Engineer: The surface this nanobody covers is a patch of helices and loops on an acyl carrier protein from Actinomycetes, where acidic side chains lie beside exposed hydrophobic ones.

The target is: MSENTAVAVDTEELRSLVADALELPVEEVTDEAHFVDDLQVDSLMALEIVVNLEKKYGIKVAESDFKQVSTLLHVRALVDSKLK

The starting binder is: EVQLVESGGGVVQPGRSLRLSCAASGFTLSDYYMHWVRQAPGKGLEWIGNIKKNGDTNYNPSLKSLVTISRDDSTNTLYLQMNSLRAEDTAIYYCARRVIIRRGGRLVSEYDYWGKGTLVTVSS

Folding the sequences together gives this model.
């Protein structure tokens, strides 16, 4: 079987990156955890996440882009969209 | 008693450089992520950057080429070097400590101590 599949963002690598940016154990950054409601991410912490995303993936993430994401999976979709 | 005291602010002309200090007591700086944050008049807080326990740094992309955060473990002092200062850099500058705490059976991260701030005014 021949397939030309783009490399998808690795969810576990992303989880570790977000957890490190938030200074939280990786277990606290679940797929469904809401950044604001569950993890208490504020605007300062959100920018720290953005900085780490930009460094890791070589992308540009505007603050307005990130304001519309609320979970790890939303971040994955955002990063995927910026890579292609 | 945890205490953070910023110093080094003042009135400076545009284009100049300035180094701010944050003297910490009651804890060891290298045991925590330490942050610099500023607040311009009439504005909200703006994150400048941090230094991790191991010394790695992260910066606000809009400030990345203009600022450097460093730490002197022998004096327990955090520094913010600012270059090519402009009027929009006028603000109160704070250092802050971030910790993990247990809240409701889960772990969260928050800023638990802030310094009183030091004022930097960039004026020609």

Analyst: Every structure here is predicted, and every binding outcome is computed from those structures rather than measured. At the start, the binder's framework rests against target Leu44, Leu47 and Val51, while its CDR loops reach target Asp20, Glu23, Gln40 and their neighbours. Each round edits the template, meaning the best design so far.

Engineer: Would p.Ile100Arg with p.Ser109Arg, both in CDR3, make a stronger or a weaker candidate?

Analyst: Weaker, by prediction. In the template, binder Ile100 lies against target Glu23, while binder Ser109 hydrogen-bonds to the backbone of target Leu22 and touches Leu24. The variant has no reliable pose, and this round cannot separate the two edits.

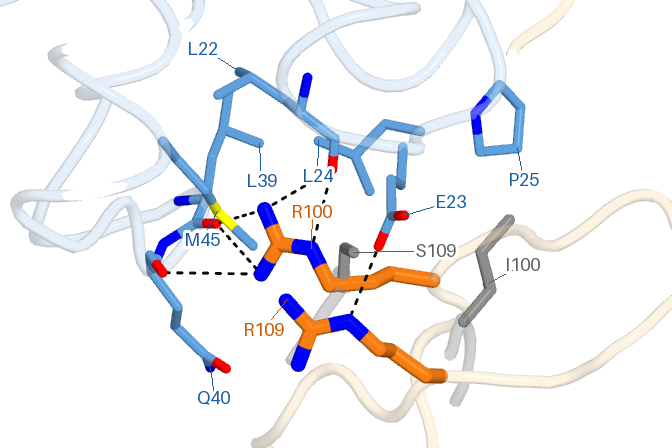
Edits p.Ile100Arg and p.Ser109Arg near target Leu22, Glu23 and Leu24, with old side chains gray, new ones orange and target residues blue. The close-ups each come from a single predicted structure, whose polar contacts are dashed; the text goes by what most predictions agree on, which may be fewer bonds.

Engineer: Would p.Ser109Arg alone compromise the binder's hold?

Analyst: Yes, the predicted hold loosens. Again the binder cannot be placed with confidence. Arginine may be too bulky for the spot serine occupies beside target Leu22 and Leu24.

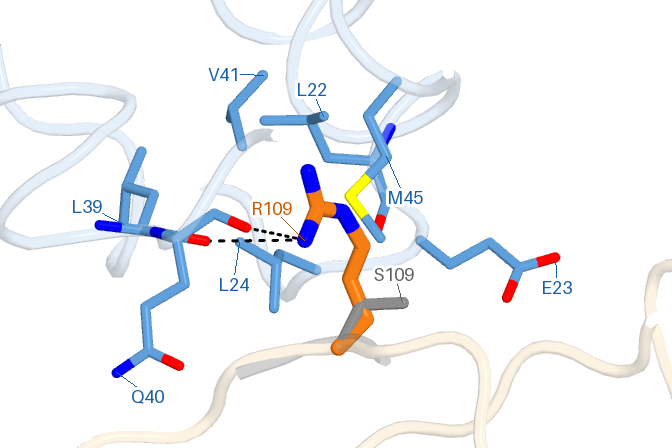
Edit p.Ser109Arg near target Leu22, Leu24 and Gln40.

Engineer: Tell me whether p.Val108Ser, next door, affects binding.

Analyst: It isn't predicted to. Valine touches target Gln40; serine keeps that contact and adds Leu39, and the backbone of binder Leu107 gains a hydrogen bond to target Glu28. These bring no clear advantage, so valine stays.

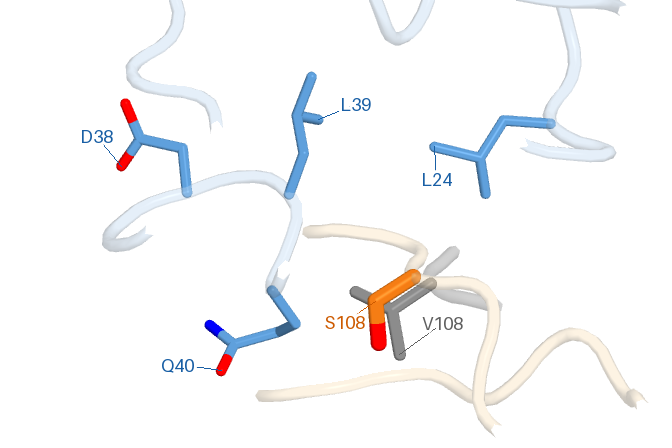
Edit p.Val108Ser near target Leu39 and Gln40.

Engineer: Is p.Asn58Asp, in CDR2, likely to hurt the interaction?

Analyst: No, the modelled interaction stays about the same. Asparagine hydrogen-bonds to target Lys55, whereas aspartate finds no lasting partner despite its complementary charge. That bond appears dispensable, and the template is unchanged.

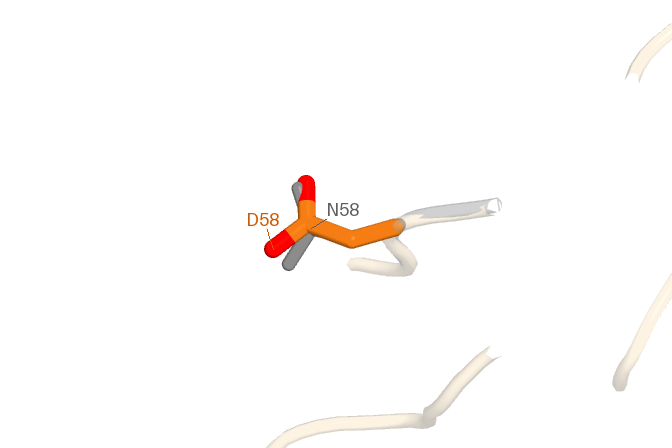
Edit p.Asn58Asp, with the old binder laid onto the new pose and no target residue close enough to draw.

Engineer: Does p.Asp112Trp, in CDR3, leave less affinity than the template has?

Analyst: No, predicted affinity is far higher, and this becomes the template. Aspartate has no stable contact, but tryptophan hydrogen-bonds to target Asp42 and lies against Leu44 and Met45, while binder Tyr111 gives up its contact with target Leu44. The indole plausibly suits this spot because it can cover hydrophobic surface and donate a hydrogen bond. Removing a negative charge near an acidic target may also help.

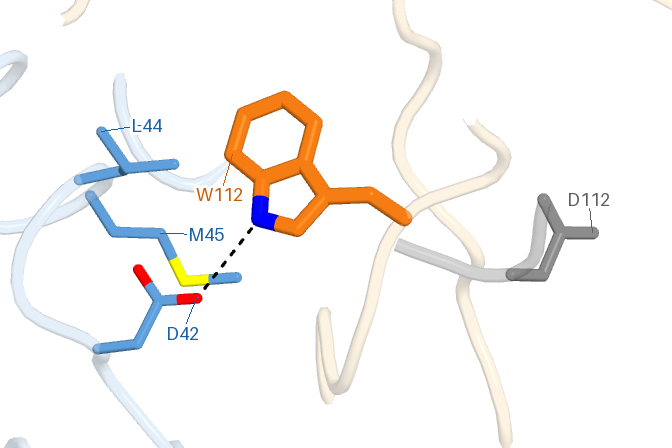
Edit p.Asp112Trp near target Asp42, Leu44 and Met45.

Engineer: On that template, is p.Ile100Arg a stronger or a weaker candidate?

Analyst: Far weaker, the prediction says. Isoleucine here rests on target Leu24, and the arginine variant yields no trustworthy pose to explain the drop. Adding positive charge near an acidic surface is apparently not enough.

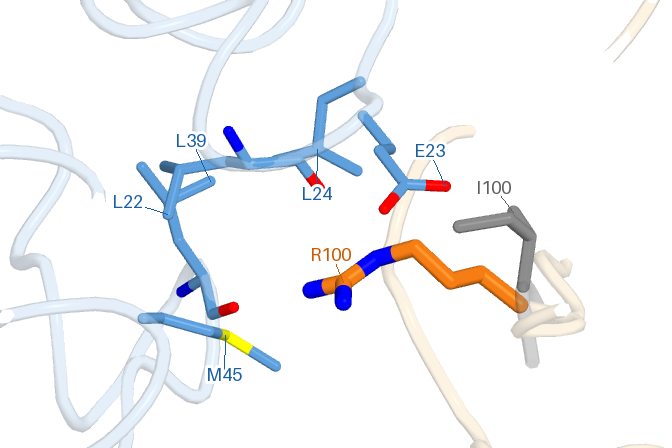
Edit p.Ile100Arg near target Leu22, Glu23 and Leu24.

Engineer: Would p.Tyr33Ser, in CDR1, compromise the hold?

Analyst: Unlikely; the computed hold is about equal. Tyrosine hydrogen-bonds to target Asp20 and touches both Asp20 and Glu23, while serine keeps only Glu23. Binder Lys52 may compensate, gaining a hydrogen bond to the target's Asp20 backbone and a salt bridge to its Glu48. The template keeps tyrosine.

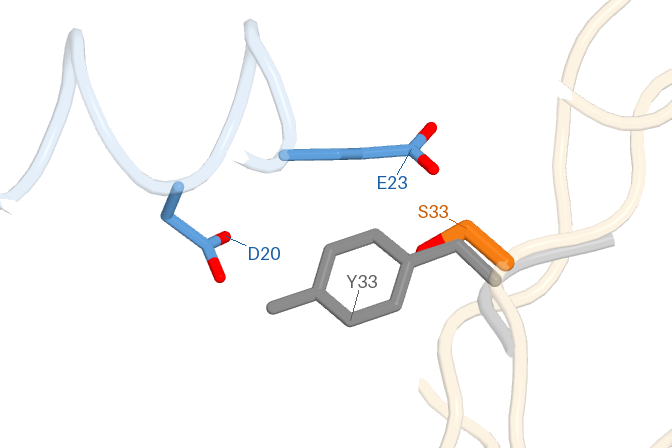
Edit p.Tyr33Ser near target Asp20 and Glu23.

Engineer: Tell me whether p.Arg103Leu with p.Ser109Asp, both in CDR3, affects binding.

Analyst: It does: predicted binding weakens sharply. Binder Arg103 only grazes target Gln40, and binder Ser109 brushes target residues including Leu22, Leu24 and Met45. No dependable pose emerges for the variant. Both edits make the binder more negative, which could disfavor this acidic surface, but neither is isolated.

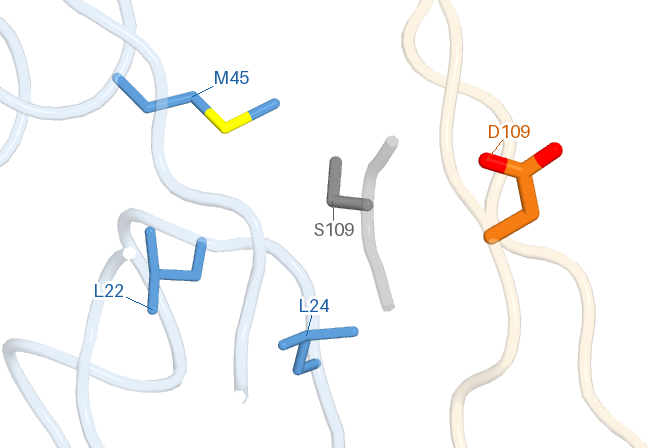
Edit p.Ser109Asp near target Leu22, Leu24 and Met45, with the variant laid onto the earlier design's pose.

Engineer: Is p.Glu110Thr, also in CDR3, likely to hurt?

Analyst: No, the interaction is expected to stay much the same. Glutamate skims target Met45, and threonine skims Met45 and Gln40. Binder Arg102 gains a salt bridge to target Glu28, while binder Arg98 loses those to target Glu23 and Glu48. The changes may offset one another, and the template stands.

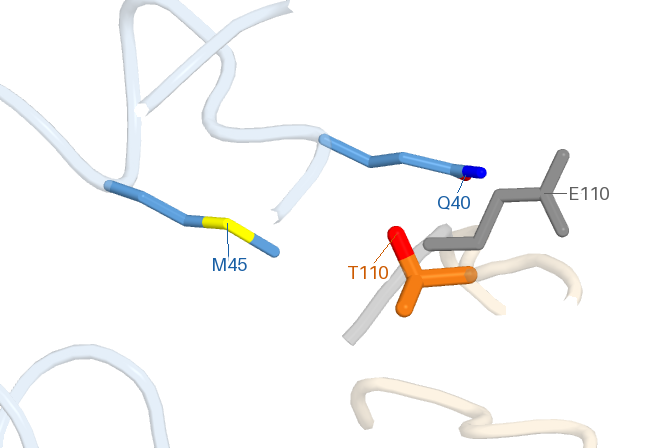
Edit p.Glu110Thr near target Gln40 and Met45.

Engineer: Does p.Tyr33Trp with p.Arg103Val retain less affinity than the template?

Analyst: Yes, far less is predicted. The edits replace tyrosine's hydrogen-bonding hydroxyl at target Asp20 and the arginine that brushes target Gln40. With the variant's placement uncertain, the larger ring, the lost charge or both could be responsible.

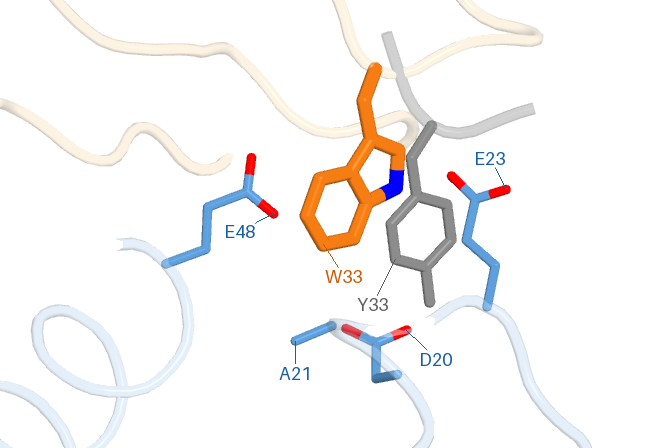
Edit p.Tyr33Trp near target Asp20, Ala21 and Glu23.

Engineer: Would p.Tyr33Val be stronger or weaker?

Analyst: Weaker, as modelled. Valine keeps the contact with target Glu23 and loses those with Asp20. Serine does the same without penalty, so these contacts don't explain the difference. Perhaps a branched, nonpolar side chain fits poorly beside two acids.

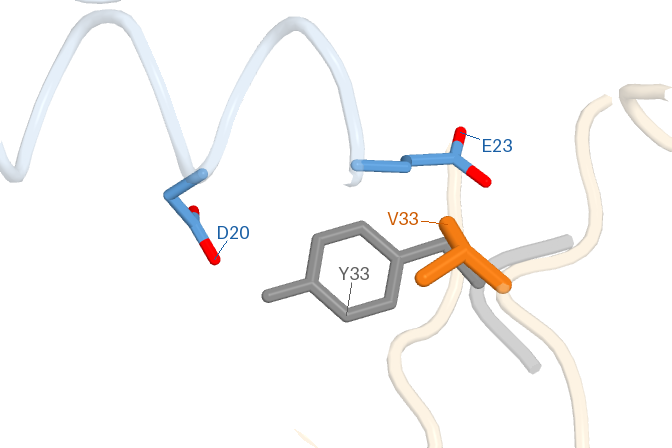
Edit p.Tyr33Val near target Asp20 and Glu23.

Engineer: Would p.Tyr33His compromise the hold?

Analyst: Unlikely; the predicted hold tightens greatly, making this the template. Histidine retains tyrosine's packing against target Asp20 and Glu23, adds Ala21, and hydrogen-bonds to the Asp20 backbone, while its own backbone bonds to Glu23. Elsewhere, binder Lys53 reaches target Glu23, and binder Arg98 trades bonds to the target backbone for a salt bridge with target Asp42. A compact polar ring may let CDR1 settle closer.

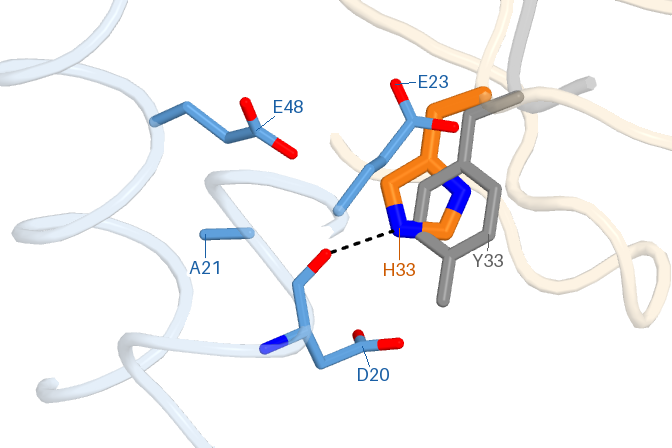
Edit p.Tyr33His near target Asp20, Ala21 and Glu23.

Engineer: Tell me whether p.Ile100Arg affects binding with that histidine in place.

Analyst: It does: modelled binding weakens greatly. Isoleucine touches target Glu23, whereas arginine hydrogen-bonds to the backbone of target Leu22 and Glu23 and rests on Leu24. Losses elsewhere may outweigh those bonds: binder Leu45, Lys53 and Arg98 let go of target Leu44, Glu23 and Asp42, respectively.

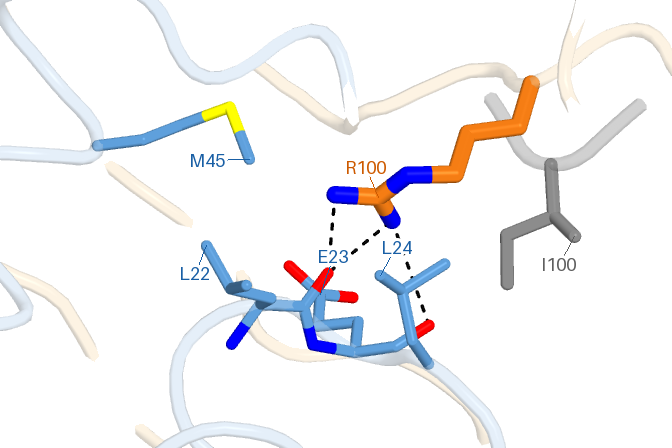
Edit p.Ile100Arg near target Leu22, Glu23, Leu24 and Met45.

Engineer: Is p.Ile100Trp with p.Leu107Arg, both in CDR3, likely to hurt?

Analyst: Yes, the predicted interaction suffers. Tryptophan swaps isoleucine's contact with target Glu23 for Leu24 and a bond to the Leu22 backbone. Binder Leu107 touches target Pro25 and bonds through its backbone to Glu28; arginine instead forms a salt bridge with Glu28 and bonds to the target's Asp38 backbone. Binder Arg106 loses its own bridge to target Glu28, so the new one may be merely an exchange. Neither edit can be singled out.

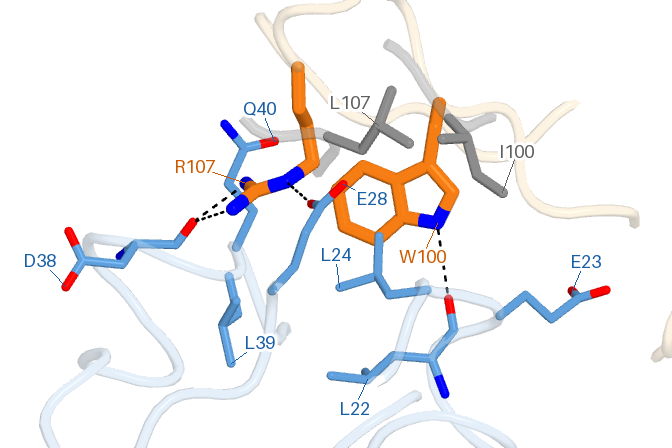
Edits p.Ile100Trp and p.Leu107Arg near target Leu22, Leu24, Glu28 and Asp38.

Engineer: Does p.Ile100Arg with p.Glu110Thr retain less affinity than the template?

Analyst: No, it is predicted to hold more, and both edits carry forward. Arginine again replaces isoleucine's packing on target Glu23 with bonds to the Leu22 and Glu23 backbone. Where glutamate only rests against target Gln40, threonine also hydrogen-bonds to it through side chain and backbone. Binder Arg98 regains its bonds to the backbone of target Ala21 and Leu22.

Arginine alone does far worse on the same template, and threonine alone is neutral on an earlier one. The edits may therefore cooperate, with threonine anchoring CDR3 in a position that accommodates arginine.

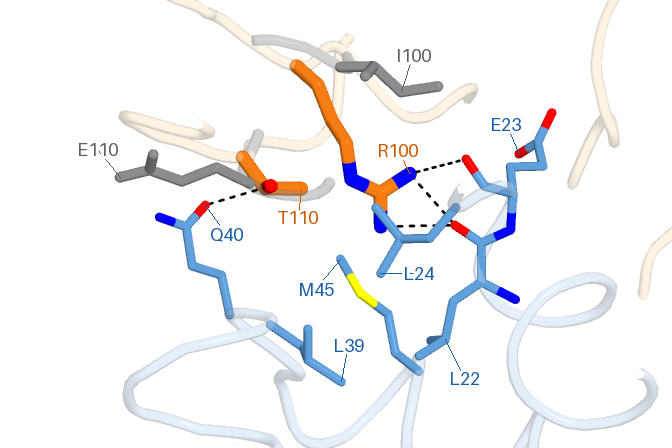
Edits p.Ile100Arg and p.Glu110Thr near target Leu22, Glu23 and Gln40.

Engineer: Would p.His33Met with p.Leu107Phe be a stronger or a weaker candidate?

Analyst: Far weaker, by prediction. Methionine touches target Glu23 but lacks histidine's hydrogen bonds and its contact with Ala21. Phenylalanine keeps leucine's contacts with target Leu39 and Gln40 and adds Leu24. Binder Lys52 also loses its salt bridge to target Asp20. The losses around CDR1 are a plausible cause, though the edits aren't separated.

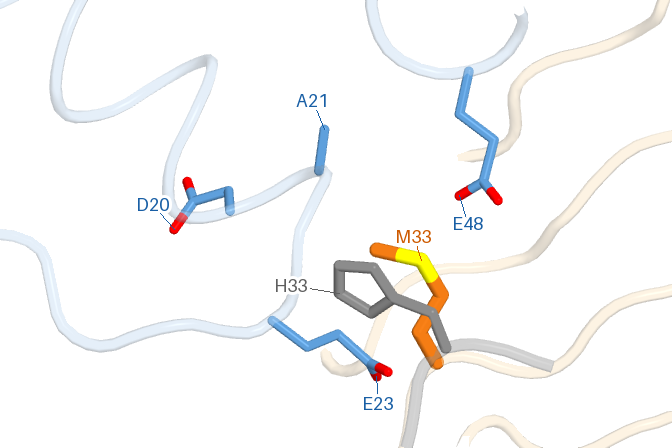
Edit p.His33Met near target Asp20, Ala21 and Glu23.

Engineer: Which design comes out best overall?

Analyst: The one carrying p.Tyr33His, p.Ile100Arg, p.Glu110Thr and p.Asp112Trp. It is predicted to bind far better than the start, with a confidently modelled interface.

Its sequence is: EVQLVESGGGVVQPGRSLRLSCAASGFTLSDYHMHWVRQAPGKGLEWIGNIKKNGDTNYNPSLKSLVTISRDDSTNTLYLQMNSLRAEDTAIYYCARRVRIRRGGRLVSTYWYWGKGTLVTVSS

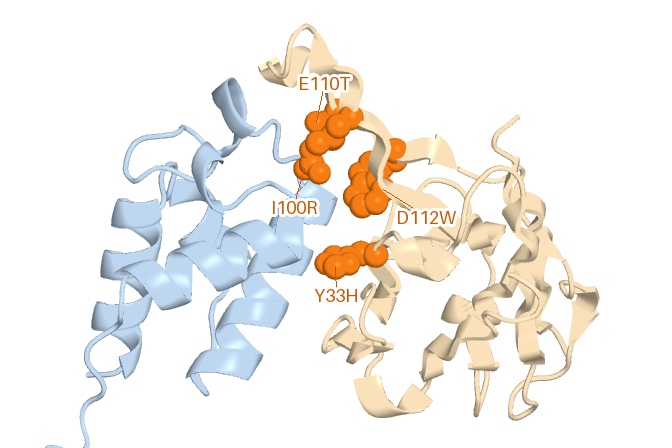
The final complex, with the target pale blue, the binder pale orange and side chains that differ from the start as orange spheres.

Engineer: What does this target want from a binder?

Analyst: The predictions favor a large aromatic hydrogen-bond donor at binder position 112, meeting target Asp42, Leu44 and Met45, and a compact polar ring at binder position 33, beside target Asp20 and Glu23. They favor binder Arg100 against the target backbone only when paired with binder Thr110, which bonds to target Gln40. Around these, binder Trp47 covers target Leu47 and Val51, while binder Lys52, Arg98 and Arg102 pair with the target's acids.

They disfavor valine at binder position 33, arginine in place of the small Ser109, and Arg100 on its own. New bonds and positive charges appear to help only when the rest of the interface can accommodate them.